A nanobody against a PAAR domain-containing protein

The chemical problem at this site is to cover hydrophobic side chains without leaving the polar groups among them short of partners. The target, a PAAR domain-containing protein from Comamonadaceae, presents leucine, isoleucine, methionine and tryptophan alongside an asparagine, charged residues and exposed loop backbone. Any polar group that a binder buries gives up its hydrogen bonds to water and generally needs replacements.

The target sequence is: MRDADNRRVVRLGDPTDHHGNVITALDFIVQGIAVAAEDCMTWFPKCKGSFRILTLRVGRKHMGKTIAYEGDLTECGARLISTLRA

The starting nanobody sequence is: EVQLVESGGGLVQPGGSLRLSCAASGFSFYDPLEYWVRQAPGKGLEWVSEINLITGITKYADSVEGRFTISRDNAKNTLYLQMNSLRPEDTAVYYCAKVYVLSLPSNQYEESRGQGTLVTVSS

Every verdict on binding here comes from a prediction, and the structures too are computed rather than measured. Residues are numbered sequentially along each chain, with no antibody numbering scheme. Each mutant is made from the best design so far, the baseline, and compared with it.

In the starting model, the nanobody's CDR3 runs along the target loop from Ile23 to Asp27 and across the target's strand residues Met41, Trp43 and Ser50. CDR2 hydrogen-bonds to target Gly13 and Asn21, while CDR1 touches target Leu12, Ile23, Trp43 and Pro45.

E111N, in CDR3, ranks far worse than the starting design. The binder's Glu111 rests against target Trp43, and with asparagine there the prediction cannot place the nanobody with confidence. The mutation shortens the side chain and removes a negative charge in the neighbourhood of target Lys48. Either change could matter, but without a reliable structure the cause stays open. Glu111 is kept.

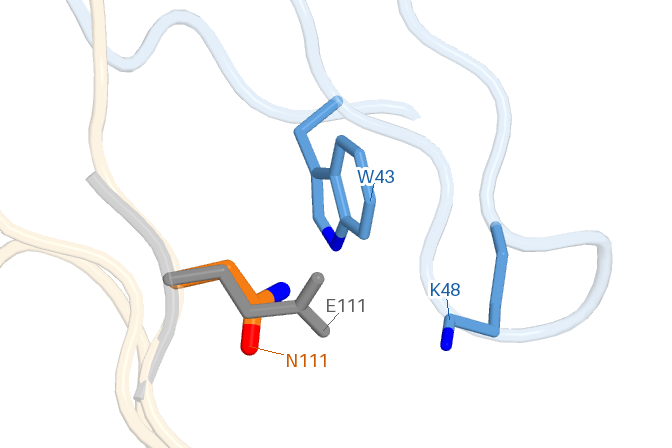
E111N laid onto the baseline's pose near target Trp43 and Lys48, with the old side chain gray, the new one orange and the target's residues blue. Only one of the repeated predictions is pictured each time, with dashes for its possible hydrogen bonds; some don't hold up in repeat predictions, and the text doesn't count them.

With S106T, in CDR3, the modelled interface improves. The binder's Ser106 makes backbone hydrogen bonds with target Thr24 and Ala25. Threonine preserves these and also nestles against Thr24. Its extra methyl group probably fills a little space beside the loop, and its branched shape may favor the extended backbone that such bonds need. This mutant becomes the baseline.

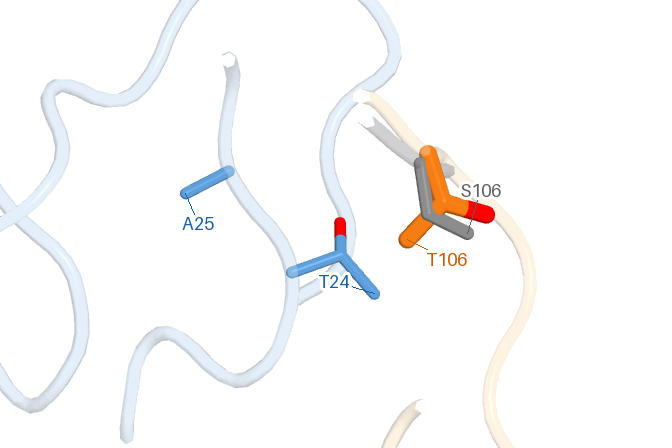
S106T beside target Thr24 and Ala25.

P105S, one residue earlier, comes out behind in the prediction. The binder's Pro105 lies against target Leu26, Asp27 and Met63, whereas serine finds no lasting contact. The neighbouring binder residue Thr106 also loses its packing with target Thr24 and its backbone bond to Ala25. This suggests that the proline ring both supplies a nonpolar surface and holds this stretch of CDR3 in shape. The proline stays.

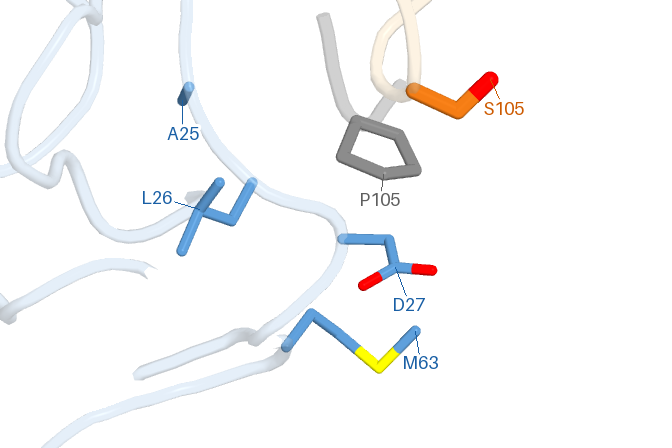
P105S with target Ala25, Leu26, Asp27 and Met63.

In CDR2, N52F ranks worse. The binder's Asn52 hydrogen-bonds to the backbone of target Gly13 and to target Asn21. Phenylalanine leans on Asn21 but has no polar group to replace those bonds. Nearby, binder Glu50 loses its own bond to Asn21, and binder Ile54 comes away from Gly13. The ring seems to disrupt a small polar network, and the mutation is dropped.

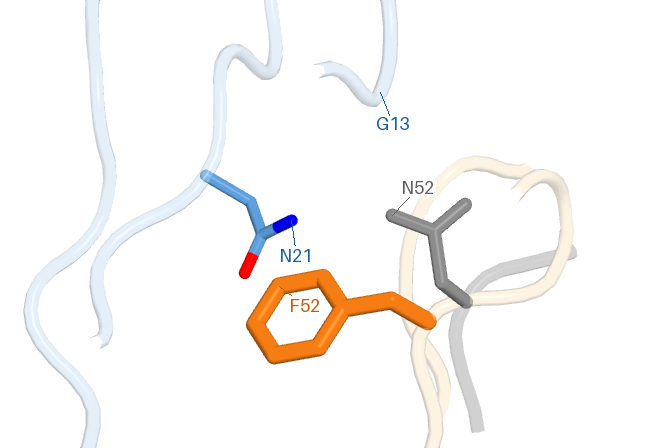
N52F next to target Gly13 and Asn21.

N107Q, in CDR3, ranks about level with the baseline. The binder's Asn107 only grazes target Thr24, Asp39, Cys40 and Met41. Glutamine carries the same amide one methylene farther out and settles against Asp39, but that contact brings no evident benefit. The baseline keeps Asn107.

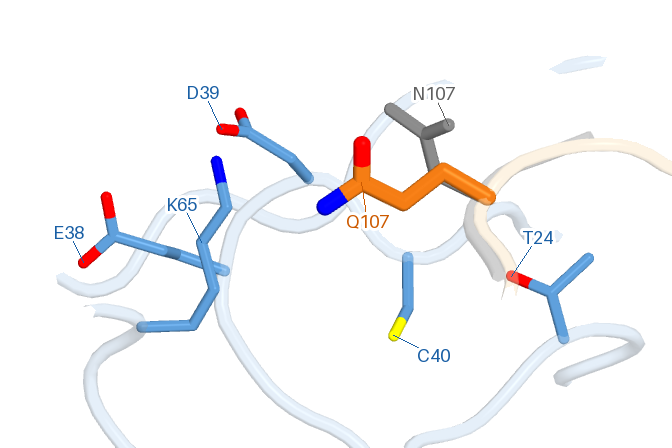
N107Q among target Thr24, Glu38, Asp39, Cys40 and Lys65.

Y109F, also in CDR3, comes out ahead in the prediction. The binder's Tyr109 sits among target Ile23, Met41, Trp43 and Ser50 and hydrogen-bonds to the serine. Phenylalanine gives up that bond, keeps the packing and extends it to target Thr24. In CDR1, Leu33 gains contact with target Asn21, and the binder's Tyr35 gains a hydrogen bond to target Trp43. A plausible reading is that the ring seats better in this largely hydrophobic patch without its hydroxyl. Y109F is carried forward with S106T.

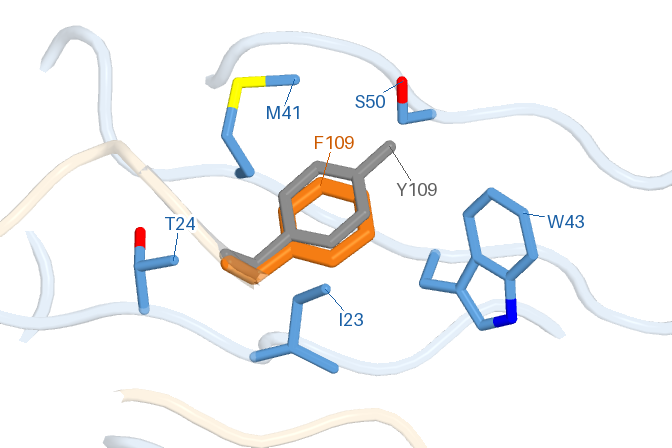
Y109F with target Ile23, Thr24, Met41, Trp43 and Ser50.

The CDR3 mutation V101I leaves the ranking essentially unchanged. In the current baseline, the binder's Val101 just brushes target Ile23 and Thr24, and isoleucine does the same. The added carbon apparently finds nothing more to bury, so valine remains.

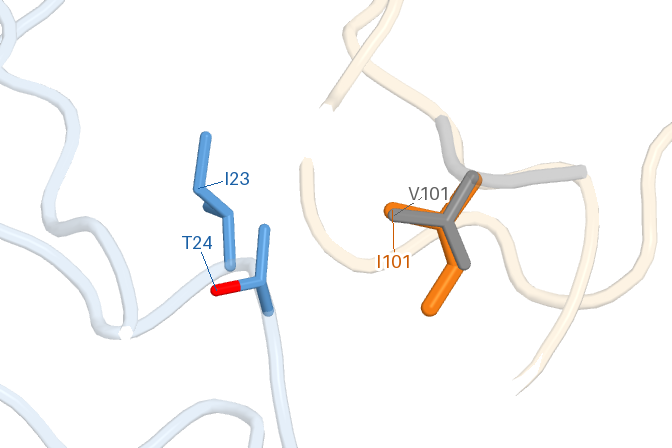
V101I near target Ile23 and Thr24.

With E111R, the modelled interface deteriorates sharply. Where the binder's Glu111 lies against target Trp43, the arginine mutant yields no dependable placement of the nanobody. Arginine has ample length, so shortening alone cannot explain both results at this position. Both replacements remove the negative charge, which may be useful where binder Arg113 and target Lys48 bring positive charges close together. That is an inference, since the listed contacts of Glu111 include no salt bridge. Glutamate is retained.

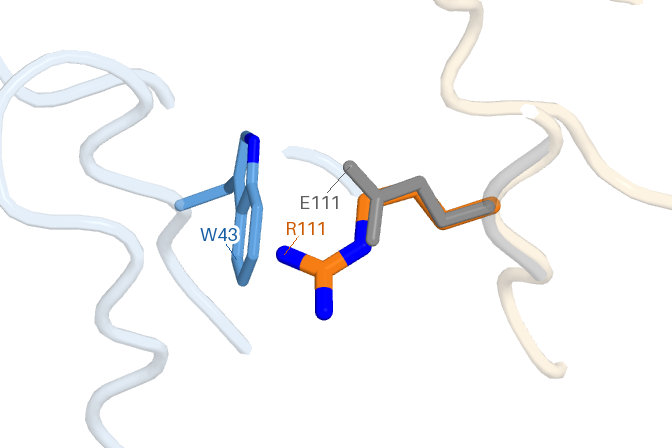
E111R laid onto the baseline's pose beside target Trp43.

L104Y, in CDR3, ranks worse. The binder's Leu104 fits against target Ala25 and Asp27. Tyrosine keeps Ala25, trades Asp27 for target Leu26 and Ala34, and hydrogen-bonds to the Leu26 backbone. These contacts look richer and do not explain the result, a reminder that touching more of the target need not help. Leucine stays.

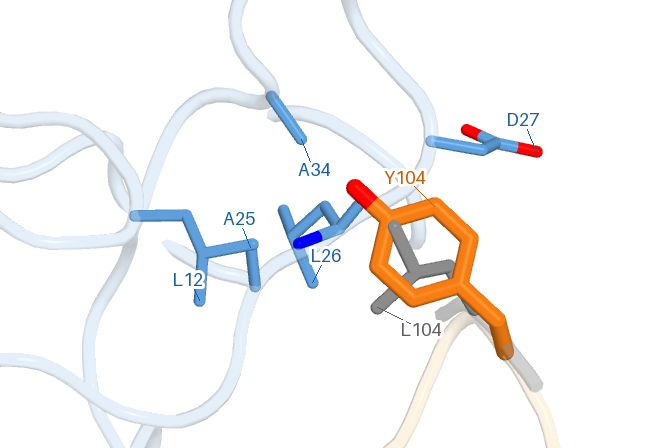
L104Y with target Leu12, Ala25, Leu26, Asp27 and Ala34.

The prediction puts P105W behind the baseline. Tryptophan contacts target Leu26 and Asp27 as the binder's proline does, but its CDR3 neighbours rearrange. Binder Leu104 leaves target Ala25 and Asp27, and binder Thr106 loses its backbone bond to target Thr24. Binder Asn107 picks up a bond to the backbone of target Asp39 and contact with Met41, apparently too little to compensate. The mutation is set aside.

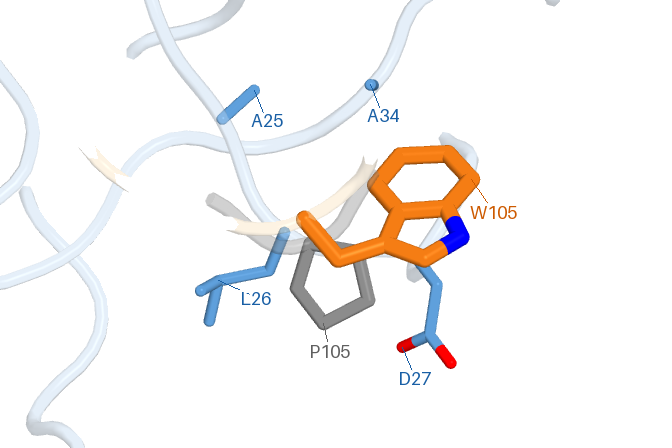
P105W beside target Ala25, Leu26, Asp27 and Ala34.

Y30I, in CDR1, ranks better. Both the binder's old tyrosine and its new isoleucine rest on target Leu12, so the contacts do not account for the gain. A compact aliphatic side chain may simply match that loop leucine better than a larger ring with a polar tip. Y30I joins the baseline.

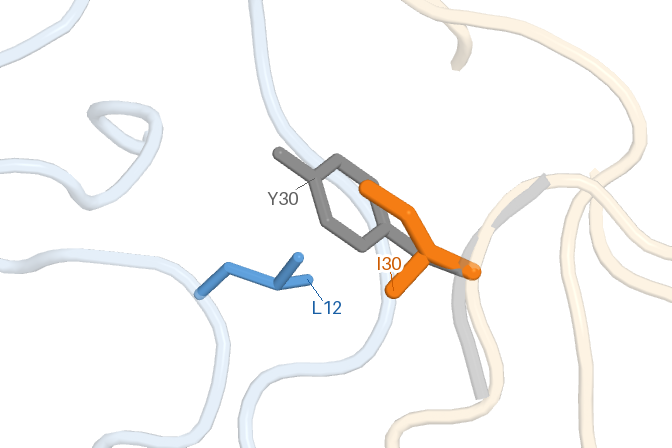
Y30I next to target Leu12.

The modelled interface deteriorates with N52T in CDR2. In place of the hydrogen bonds from binder Asn52 to target Gly13 and Asn21, threonine makes only glancing contact. Binder Pro32 gains target Leu12, but the binder's Leu33, Tyr35 and Ile54 lose their packing with target Asn21, Trp43 and Gly13, respectively. Taken with N52F, this suggests that the position needs the reach and bonding geometry of the asparagine amide, which a small polar substitute does not supply. Asn52 is kept.

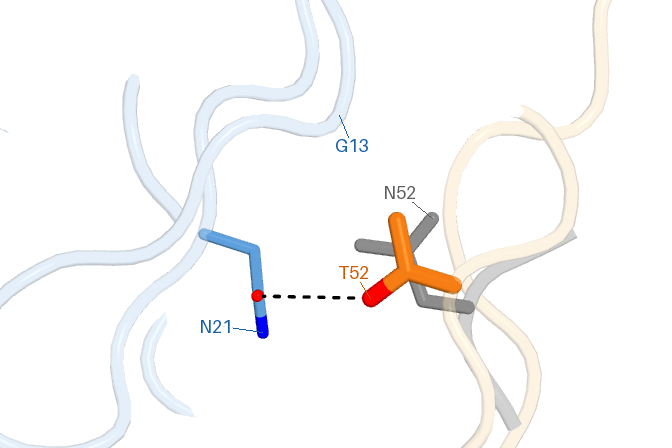
N52T with target Gly13 and Asn21.

E50V, also in CDR2, comes out far behind in the prediction. The binder's Glu50 hydrogen-bonds to target Asn21, and the valine mutant has no convincing modelled complex. Valine is shorter and its side chain cannot accept a hydrogen bond, so damage to the network around Asn21 is a reasonable guess, although the lost charge could also contribute. The baseline is unchanged.

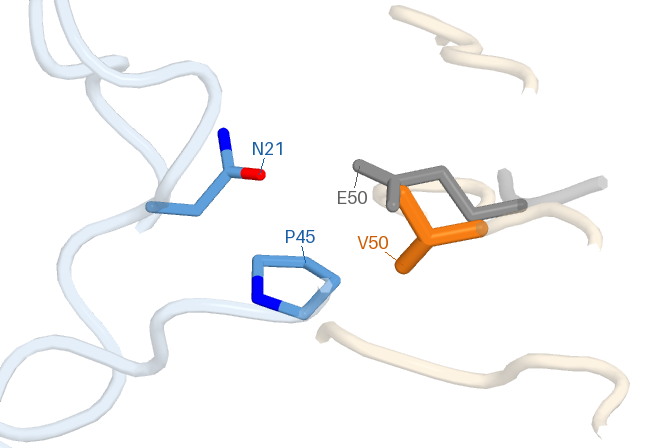
E50V near target Asn21 and Pro45.

Back in CDR3, P105A ranks worse. Alanine keeps the proline's contacts with target Leu26 and Asp27 and forms a backbone bond to target Ala25. Binder Leu104 gains target Leu26 and Ala34, and binder Asn107 bonds to the backbone of target Asp39. However, binder Thr106 loses its bonds to Thr24 and Ala25 along with its packing. Ala25 has in effect changed partners, which suggests that CDR3 slips into a less favorable alignment without the proline ring. Alanine is not adopted.

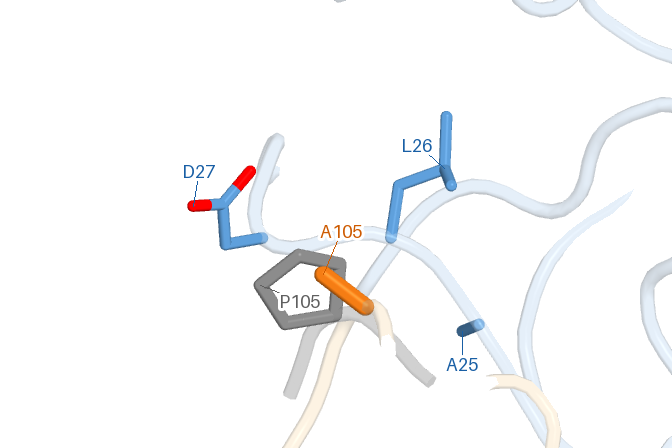
P105A with target Ala25, Leu26 and Asp27.

P105S, now made on the baseline carrying Y109F and Y30I, again comes out behind in the prediction. This time serine replaces the proline's packing with hydrogen bonds to the backbones of target Ala25 and Asp27. Binder Leu104 gains target Ala34 and binder Asn107 engages target Asp39, but binder Thr106 loses the same interactions as in the alanine mutant. Each replacement of Pro105 costs Thr106 some of its hold on the target loop, which is the likeliest common cause. Proline remains.

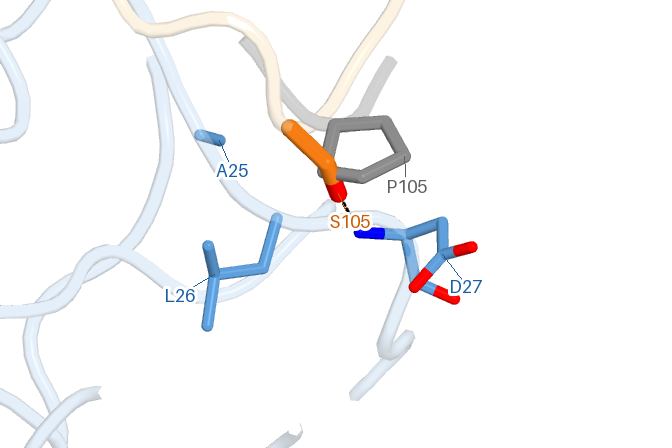
P105S beside target Ala25, Leu26 and Asp27.

N107G, in CDR3, ranks far worse. The binder's Asn107 only skims target Thr24, Asp39, Cys40 and Met41, and glycine still skims Thr24 and Met41. The larger changes lie elsewhere: binder Leu104 loses target Ala25 and Asp27, and binder Tyr35 loses its packing with target Trp43, although binder Pro32 gains target Leu12. Glycine allows many more backbone conformations, so it may loosen CDR3 as a whole. That would also explain why glutamine is tolerated here. The mutation is discarded.

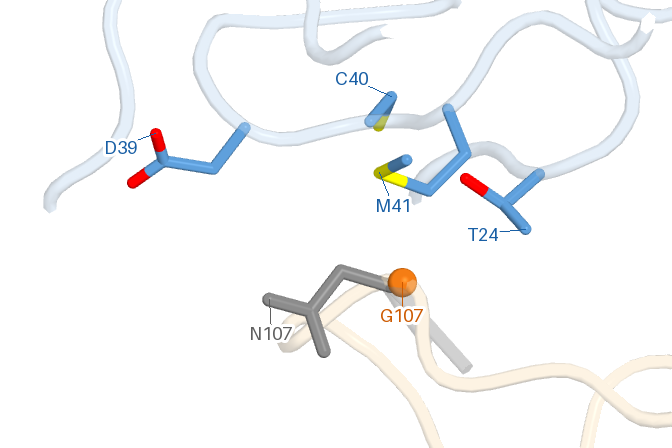
N107G among target Thr24, Asp39, Cys40 and Met41.

The best design of the series is Y30I+S106T+Y109F, which ranks far better than the start and has a confidently predicted interface.

Its sequence is: EVQLVESGGGLVQPGGSLRLSCAASGFSFIDPLEYWVRQAPGKGLEWVSEINLITGITKYADSVEGRFTISRDNAKNTLYLQMNSLRPEDTAVYYCAKVYVLSLPTNQFEESRGQGTLVTVSS

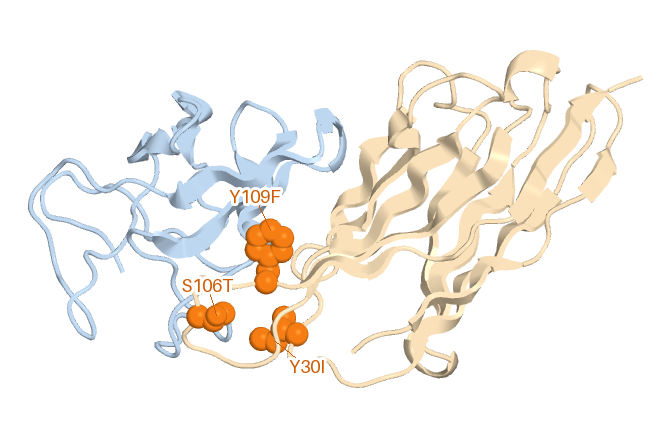
The whole final complex, with the target pale blue, the binder pale orange and the side chains of Y30I+S106T+Y109F as orange spheres.

The predictions favor a binder that meets this target's hydrophobic patches with closely fitting nonpolar side chains. That means phenylalanine at binder position 109 against target Ile23, Met41 and Trp43, and isoleucine at position 30 against target Leu12. Along the target loop from Thr24 to Asp27, they favor the binder's Leu104, Pro105 and Thr106, which combine aliphatic packing, a constrained backbone and backbone hydrogen bonds. The binder's Tyr35, Trp47, Ile54 and Val99 add further modelled contacts, though no mutant tests them.

Among the binder's polar positions, the predictions favor Glu50 and Asn52 as hydrogen-bond partners for target Asn21, with Asn52 also reaching the backbone of target Gly13, and they favor glutamate at 111 beside target Trp43. Conservative changes at binder positions 101 and 107 make little difference. What the predictions disfavor is losing either of those glutamates, replacing the amide at 52 or the proline at 105, enlarging 104 to tyrosine, or putting glycine at 107, where even a residue with little direct contact appears to help CDR3 keep its shape.